User: The target is a C-type lysozyme inhibitor domain-containing protein from Bacteroidota.

Target sequence: MFASVASAQLSPKGADKDKHGCKGSAGYTFSVIKNDCVRIFEEKIQLKEVDNKKSYISNAAVILSEDGKKAEIFLPSSDGSLVLDKLASKKAVVYKKGQYTLTKNKNAYTLKLANKVVFKS

Starting antibody Fv, with heavy (HC) and light (LC) chains each numbered sequentially: VH: QVQLVQSGAEVKKPGASVKVSCKASGYTSTSDIINWMRQAPGQGLEWMGWIDPLLGITTYADKFQGRVTFTLDTSISTAYMELSRLRSDDTAVYYCARDLTTDTNGYMDKWGQGTLVTVSS VL: DVVMTQSPLSLPVTLGQPASISCRSSQSLLDEYDINLLHWYLQKPGQSPQLLIYLASKRAWGVPDRFSGSGSGTDFTLKISRVEAEDVGVYYCMQDLGTQSTFGQGTKLEIK

The predicted pose of the binder on its target:
Amino acid sequence: MFASVASAQLSPKGADKDKHGCKGSAGYTFSVIKNDCVRIFEEKIQLKEVDNKKSYISNAAVILSEDGKKAEIFLPSSDGSLVLDKLASKKAVVYKKGQYTLTKNKNAYTLKLANKVVFKS
Amino acid sequence: QVQLVQSGAEVKKPGASVKVSCKASGYTSTSDIINWMRQAPGQGLEWMGWIDPLLGITTYADKFQGRVTFTLDTSISTAYMELSRLRSDDTAVYYCARDLTTDTNGYMDKWGQGTLVTVSS
Amino acid sequence: DVVMTQSPLSLPVTLGQPASISCRSSQSLLDEYDINLLHWYLQKPGQSPQLLIYLASKRAWGVPDRFSGSGSGTDFTLKISRVEAEDVGVYYCMQDLGTQSTFGQGTKLEIK
């Protein structure tokens, strides 16, 4: 389904755009790494919320920079993103900012808040 | 630029509770983790815990577990710290600090001005 | 449970001279990826604390390059290559390994 249809879902012009010109009512949010509006459910890298006390599972999305030095995380209920910096580590591909750590092992991703896994692919 | 503005000084009796507010101004994201610290007169800094507005996860320092509650009102960009069953040794300046995740370093690089809470009989 | 011990607790220095502050933790601050979870803050007189160094050695934005952090595991050092009057205040190290963060006792730097 090419529905690029996605393309038919371009944000309408109007006063309900965010400060970056992204129309949230159409599912768009700003990506710092892409410097453009994106729909996060269309992103390749999706993570599922782990072991929460809710009756439903929420997803997060990840965008990696082309040079691999940054990872942008979109969390559910967020109106923005987290941009994590790659750190030197011989044990894993590690991105961190503050209390958030994203690790990549081959195609498996794990997002931690402090020392707790909160999302994984 | 982002500023964290805290509520004014308070004088309380032993056994009472206090609720300190921390409002972000110039600030459009609700994704930052908010840390709380205190500093008794002439003493060093003491970490009290943090709250993550994105995931609704709260961590309290063991010393304060059961007496402190962190809450958020994202509609007005304000975090709250409530400390109950106050004692005279809770007299301190209380600080909020932010782990900004998108456009600065993180790691508590923005602090409020502090709120003096005096507990006296 | 991580105890952070700073040395010295009082540090008088002559303007223009180097200063060095030690921070020792009761357990290693390396996480499972060998990243040191140790940060340094300065509280100038009458002000809120400000971040100087994060992750042991990275300078925060706007911090002059005369400040440097080093060390790993349990032993960490903050150095000021040439002390200026604006550097007066109390320096704190802080660990955030796991779910319980702790500060050191502070080192008061003053000009003699």
């Amino acid at each position: 389904m090419f529905a690029s249809v996605a393309s038919a879902q371009l944000s309408p012009k109007g006063a309900d755009k965010d400060k970056h010109g992204c129309k949230g009512s159409a599912g768009y949010t700003f990506s710092v790494i892409k410097n453009d509006c994106v729909r996060i459910f269309e992103e390749k890298i999706q993570l599922k919320e782990v072991d929460n006390k809710k009756s439903y599972i929420s997803n997060a999305a990840v965008i990696l920079s082309e040079d691999g030095k940054k990872a942008e995380i979109f969390l559910p209920s967020s109106d923005g993103s987290l941009v994590l910096d790659k750190l030197a580590s011989k044990k894993a591909v590690v991105y961190k900012k503050g209390q958030y750590t994203l690790t990549k092992n081959k195609n498996a991703y794990t997002l931690k808040l402090a020392n707790k896994v909160v999302f994984k692919s | 630029q982002v500023q964290l503005v805290q509520s004014g000084a308070e004088v309380k009796k032993p056994g009472a509770s206090v609720k300190v507010s921390c409002k972000a101004s110039g600030y459009t994201s609700t994704s930052d983790i908010i840390n709380w610290m205190r500093q008794a007169p002439g003493q060093g800094l003491e970490w009290m815990g943090w709250i993550d507005p994105l995931l609704g996860i709260t961590t309290y320092a063991d010393k304060f577990q059961g007496r402190v509650t962190f809450t958020l009102d994202t509609s007005i960009s304000t975090a709250y710290m409530e400390l109950s069953r106050l004692r005279s040794d809770d007299t301190a300046v209380y600080y909020c600090a932010r782990d900004l995740t998108t456009d600065t370093n993180g790691y508590m690089d923005k602090w409020g001005q502090g709120t003096l809470v005096t507990v006296s009989s | 449970d991580v105890v952070m011990t700073q040395s010295p607790l009082s540090l008088p220095v002559t303007l223009g001279q180097p200063a060095s502050i030690s921070c020792r933790s009761s357990q290693s601050l390396l996480d499972e990826y060998d990243i040191n979870l140790l940060h340094w803050y300065l509280q100038k007189p009458g002000q809120s604390p400000q971040l100087l160094i994060y992750l042991a050695s990275k300078r925060a934005w706007g911090v002059p390059d005369r400040f440097s952090g080093s060390g790993s595991g349990t032993d960490f050092t903050l150095k000021i290559s040439r002390v200026e009057a604006e550097d007066v205040g109390v320096y704190y190290c802080m660990q955030d390994l796991g779910t319980q963060s702790t500060f050191g006792q502070g080192t008061k730097l003053e000009i003699k």

Advisor: All structures and binding effects here are computational predictions, not experimental measurements.

User: Is LC Leu37Gln expected to increase affinity for the target?

Advisor: No, a large decrease is expected. In CDR-L1, Leu37 only grazes target Lys96, yet with glutamine the antibody has no reliable placement on the target. So slight a contact doesn't explain the loss; perhaps leucine supports the surrounding loops.

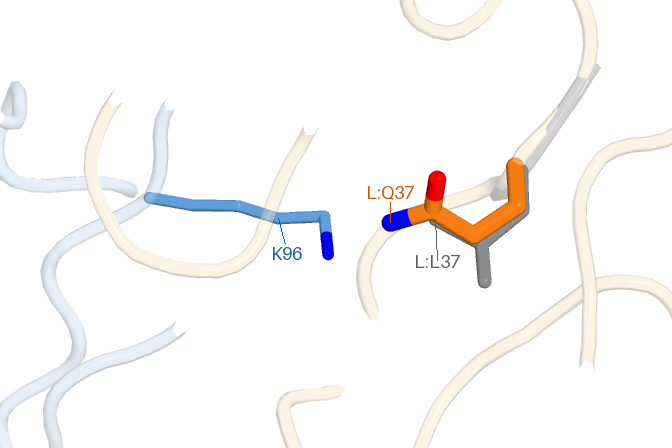
LC Leu37Gln laid onto the earlier pose near target Lys96, with the old side chain gray, the new one orange and target residues blue. These views use one predicted model apiece and draw its polar contacts as dashes; the discussion ignores those that don't recur across predictions.

User: How does the HC Asn105Arg mutant bind compared with the starting design?

Advisor: It is predicted to bind far more weakly. Asn105 in CDR-H3 brushes target Lys97, and the mutant gives no dependable complex. A long, positive arginine may be hard to accommodate beside that lysine.

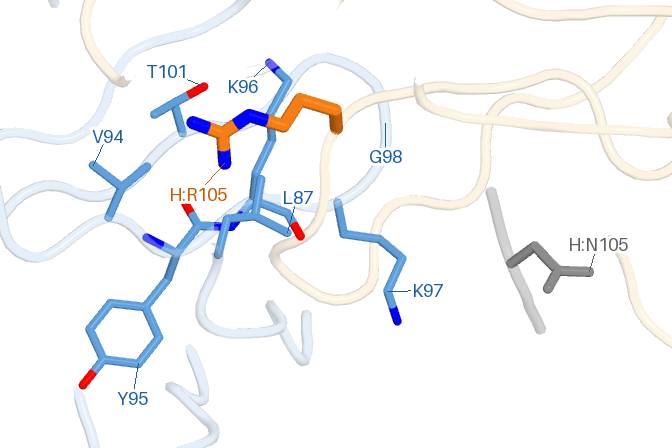
HC Asn105Arg laid onto the earlier pose, with target residues including Lys96, Lys97 and Gly98.

User: Is the LC Leu55Ile version a better binder?

Advisor: No, it is modelled as a much poorer one. Leu55 in CDR-L2 rests against target Leu87, while isoleucine leaves the binding mode uncertain. Both are hydrophobic and equal in size, which suggests that shape matters here.

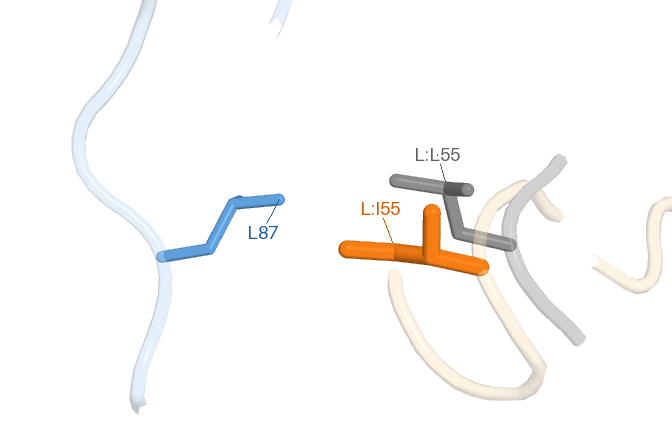
LC Leu55Ile with target Leu87.

User: Are HC Ile57Ala and LC Asp96Ser together expected to raise affinity?

Advisor: No, a large drop is expected, so the starting design stays. HC Ile57 in CDR-H2 lies against target Leu113, and LC Asp96 in CDR-L3 hydrogen-bonds to target Gln99. The shorter replacements may not reach these partners, but no clear pose emerges, and neither swap can be blamed alone.

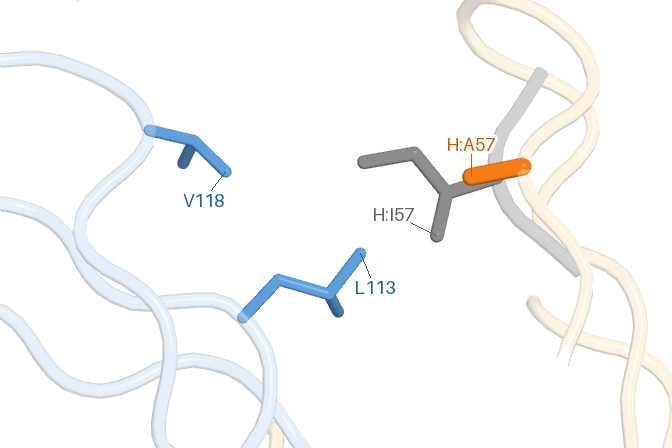
HC Ile57Ala laid onto the earlier pose, with target Leu113 and Val118.

User: How does HC Thr30Asn compare with the best design so far?

Advisor: It is predicted to bind more tightly and is carried forward. Thr30 in CDR-H1 hardly reaches target Asp79. Asparagine hydrogen-bonds to target Ser78 and the backbone of Ser77 and Asp79, nestles against Ser78 and Asp79, and bonds to Asp79 through its own backbone. Its amide, both donor and acceptor, seems well suited to this polar loop. Hydrogen bonds also appear from HC Ser29 to target Asp79 and from the HC Thr104 backbone to target Lys97.

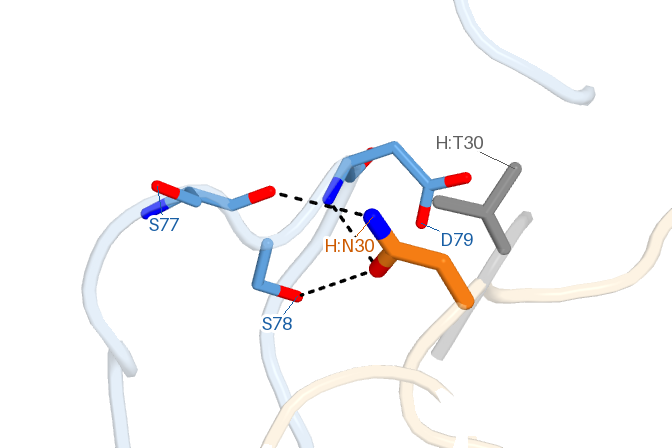
HC Thr30Asn with target Ser77, Ser78 and Asp79.

User: Does adding LC Leu55Asp make a better binder?

Advisor: No, predicted binding is far poorer, and leucine stays. Where leucine meets target Leu87, aspartate would put a charge against a hydrocarbon side chain. That mismatch may be why the mutant finds no convincing pose.

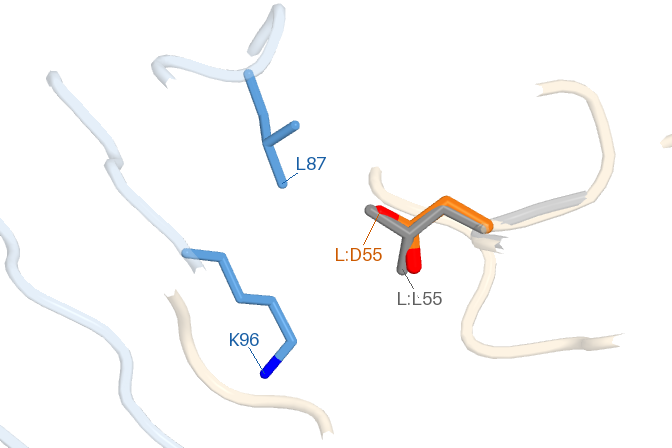
LC Leu55Asp laid onto the earlier pose, with target Leu87 and Lys96.

User: Should HC Tyr107Pro increase affinity?

Advisor: No, a steep decrease is expected. Tyr107 in CDR-H3 sits against target Gly98 and hydrogen-bonds to its backbone. With proline, the complex cannot be placed reliably. Proline lacks the aromatic ring and hydroxyl and restricts the backbone, so it may both remove contacts and distort the loop.

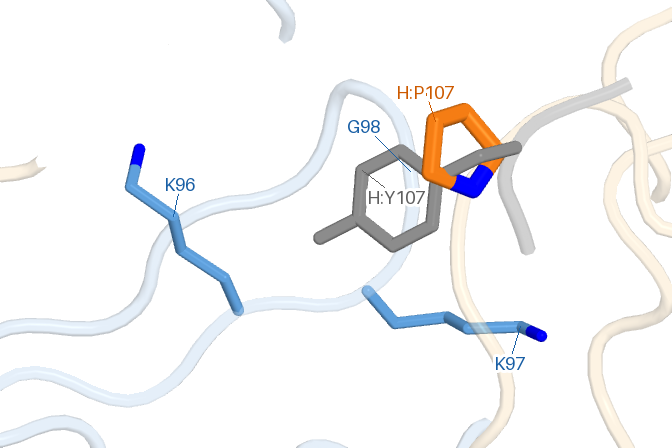
HC Tyr107Pro with target Lys96, Lys97 and Gly98.

User: Describe how HC Ser31Met binds compared with the best design so far.

Advisor: It binds more tightly in the prediction, and the swap is kept. Ser31 in CDR-H1 contacts only target Leu82, whereas methionine also reaches Leu75, Ser78 and Ser81. A flexible, nonpolar side chain plausibly fills the space by the two leucines. The gain comes although HC Asn30 loses its hydrogen bond to target Ser78 and HC Trp50 its contact with target Gln99.

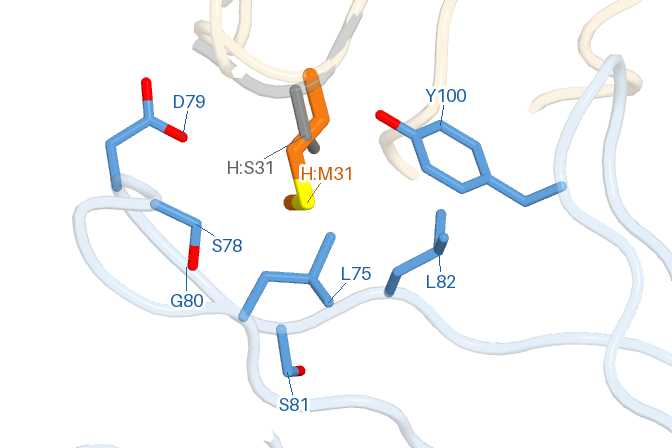
HC Ser31Met with target residues including Leu75, Ser78, Ser81 and Leu82.

User: Is the mutant with HC Asp52Val and HC Thr102Lys a better binder than that?

Advisor: Yes, it is predicted to be better, and both swaps are carried forward. By this stage Asp52 in CDR-H2 simply lies against target Leu113, and valine keeps that contact without a charge. In CDR-H3, Thr102 has no lasting partner, while lysine hydrogen-bonds to the backbone of target Ser81. HC Met31 and HC Thr101 gain contacts with target Tyr100, as HC Leu55 and HC Ile57 loosen from target Val118 and Leu113, respectively. Either swap, or both, could account for the improvement.

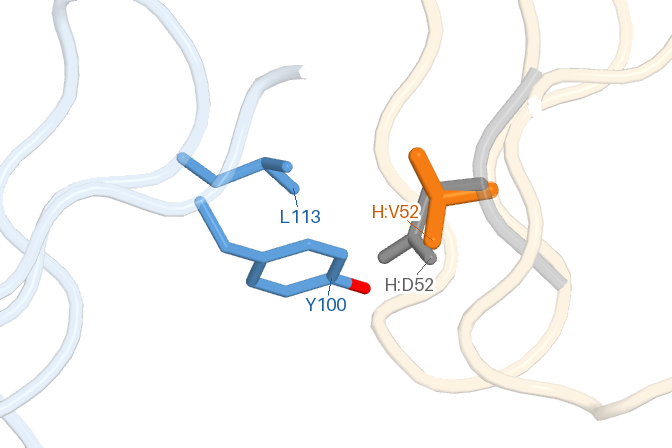
HC Asp52Val with target Tyr100 and Leu113.

User: Are HC Ile57Glu and HC Thr58Ala expected to increase affinity?

Advisor: Yes, an increase is expected, making this the best design so far. Ile57 now only skims target Leu113 and Val118, whereas glutamate forms a salt bridge with target Lys116. Neither residue at HC position 58 contacts the target steadily. Nearby, HC Trp50 gains packing with target Gln99 and Ala114, and HC Leu54 shifts from target Leu75, Ser77 and Ser78 to Tyr100. The salt bridge is a plausible cause, but no mutant isolates it.

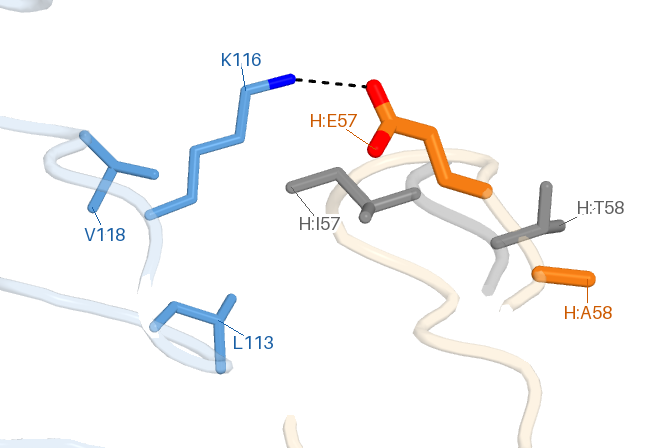
HC Ile57Glu and HC Thr58Ala with target Leu113, Lys116 and Val118.

User: How does the LC Gly98Arg mutant bind by comparison?

Advisor: Its computed binding is about the same, so the swap is not kept. This CDR-L3 glycine hydrogen-bonds through its backbone to target Asn115, which arginine merely brushes. Some contacts elsewhere also go, including the bond from HC Lys102 to target Ser81. The contacts don't explain why these losses cost so little.

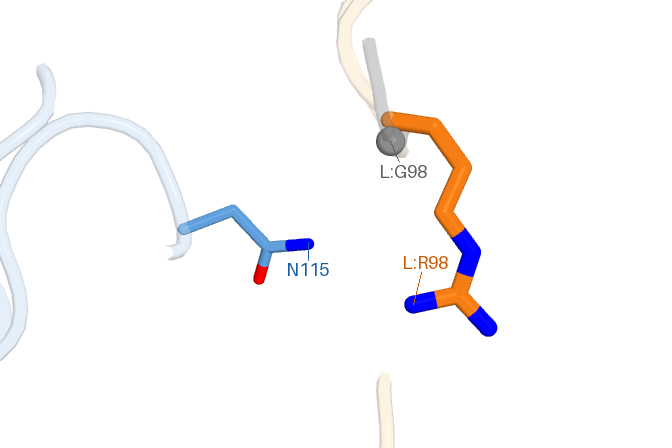
LC Gly98Arg with target Asn115.

User: Is the LC Leu55Asn version better than the best design so far?

Advisor: No, it is predicted to be a far poorer binder. Leucine at this point packs against target Leu87 and Lys96, and asparagine scarcely reaches either. HC Leu54 and HC Lys102 also lose contacts, though HC Ile33 gains packing with target Leu113. Taken with isoleucine and aspartate, this suggests that the site needs both leucine's nonpolar character and its shape.

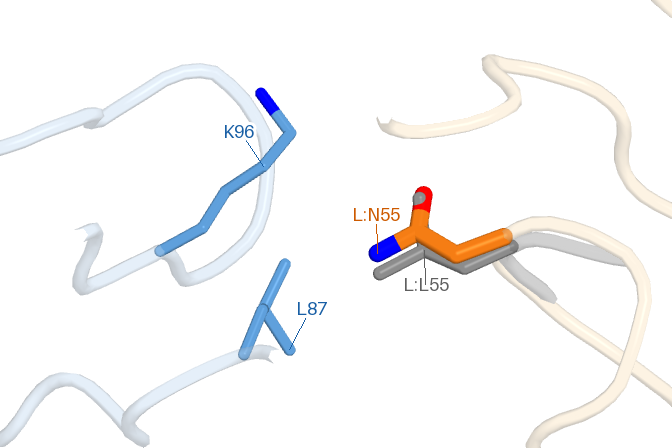
LC Leu55Asn with target Leu87 and Lys96.

User: Is LC Asp34Leu combined with LC Asp96Ile expected to improve affinity?

Advisor: No, a large decrease is expected, and both aspartates stay. Asp34 in CDR-L1 forms a salt bridge with target Lys91, and Asp96 hydrogen-bonds to target Gln99. Neither hydrophobic side chain can make those bonds or holds any steady contact, and packing around CDR-H2 rearranges too. Losing the polar pairs probably hurts, but each swap's share is unknown.

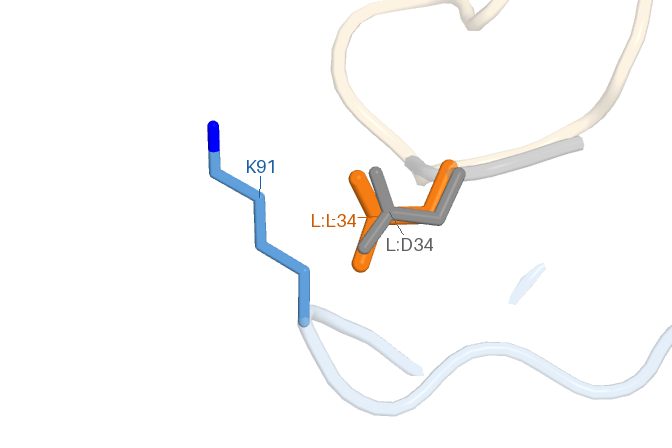
LC Asp34Leu with target Lys91.

User: How does HC Thr101His bind relative to the best design so far?

Advisor: The two are modelled as on par, so threonine stays. In CDR-H3 it contacts target Leu82 and Tyr100. The larger histidine keeps both, adds target Lys97 and Gly98, and hydrogen-bonds to the backbone of target Gln99. However, HC Lys102 loses its bond to target Ser81, which may offset the gains.

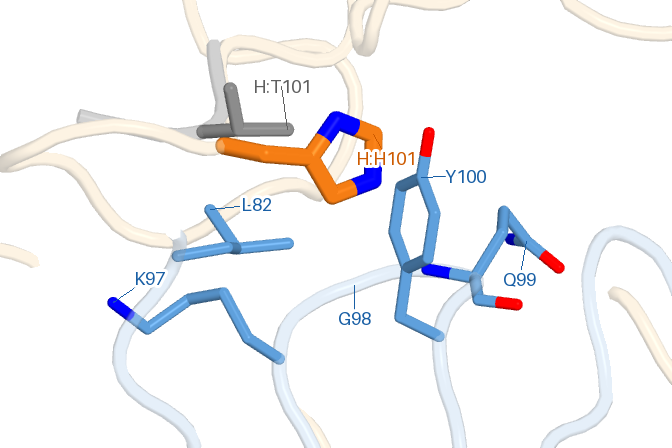
HC Thr101His with target Leu82, Lys97, Gly98, Gln99 and Tyr100.

User: Which design is best overall?

Advisor: The one carrying HC Thr30Asn, Ser31Met, Asp52Val, Ile57Glu, Thr58Ala and Thr102Lys, with LC unchanged. It is predicted to bind far better than the start, with a confidently modelled interface.

Final sequence: VH: QVQLVQSGAEVKKPGASVKVSCKASGYTSNMDIINWMRQAPGQGLEWMGWIVPLLGEATYADKFQGRVTFTLDTSISTAYMELSRLRSDDTAVYYCARDLTKDTNGYMDKWGQGTLVTVSS VL: DVVMTQSPLSLPVTLGQPASISCRSSQSLLDEYDINLLHWYLQKPGQSPQLLIYLASKRAWGVPDRFSGSGSGTDFTLKISRVEAEDVGVYYCMQDLGTQSTFGQGTKLEIK

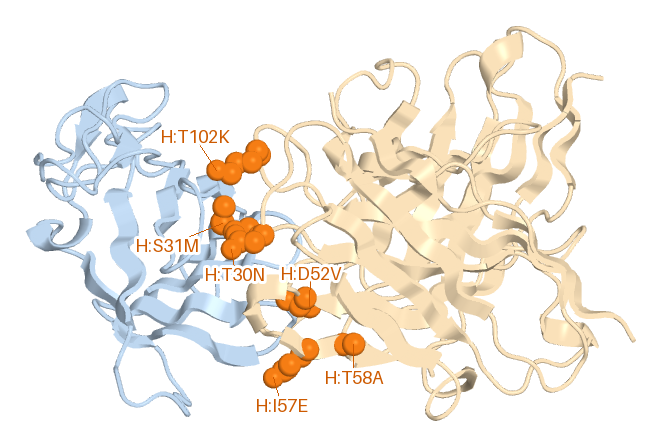
The whole final complex, with the target pale blue, the binder pale orange and side chains that differ from the start as orange spheres.

User: What does this target want from a binder?

Advisor: Along the target's stretch from Leu75 to Leu82, the predictions favor a hydrogen-bonding amide at HC 30 and a long nonpolar side chain at HC 31, each supported by a single swap. From paired swaps, and so less certainly, they favor valine at HC 52 against target Leu113, lysine at HC 102 reaching the target backbone, and glutamate at HC 57 facing target Lys116.

They also favor keeping HC Tyr107 on target Gly98, LC Leu55 on target Leu87, and LC Asp34 and Asp96 opposite target Lys91 and Gln99. Aromatic packing by HC Trp50 and LC Tyr33, and a salt bridge from LC Glu32 to target Lys112, also feature in the interface, though no mutant tests them.

The predictions disfavor polar or beta-branched replacements at LC 55, proline at HC 107, and making both of those LC aspartates hydrophobic. They also disfavor glutamine at LC 37 and arginine at HC 105, a reminder that a residue with little target contact is not necessarily free to change.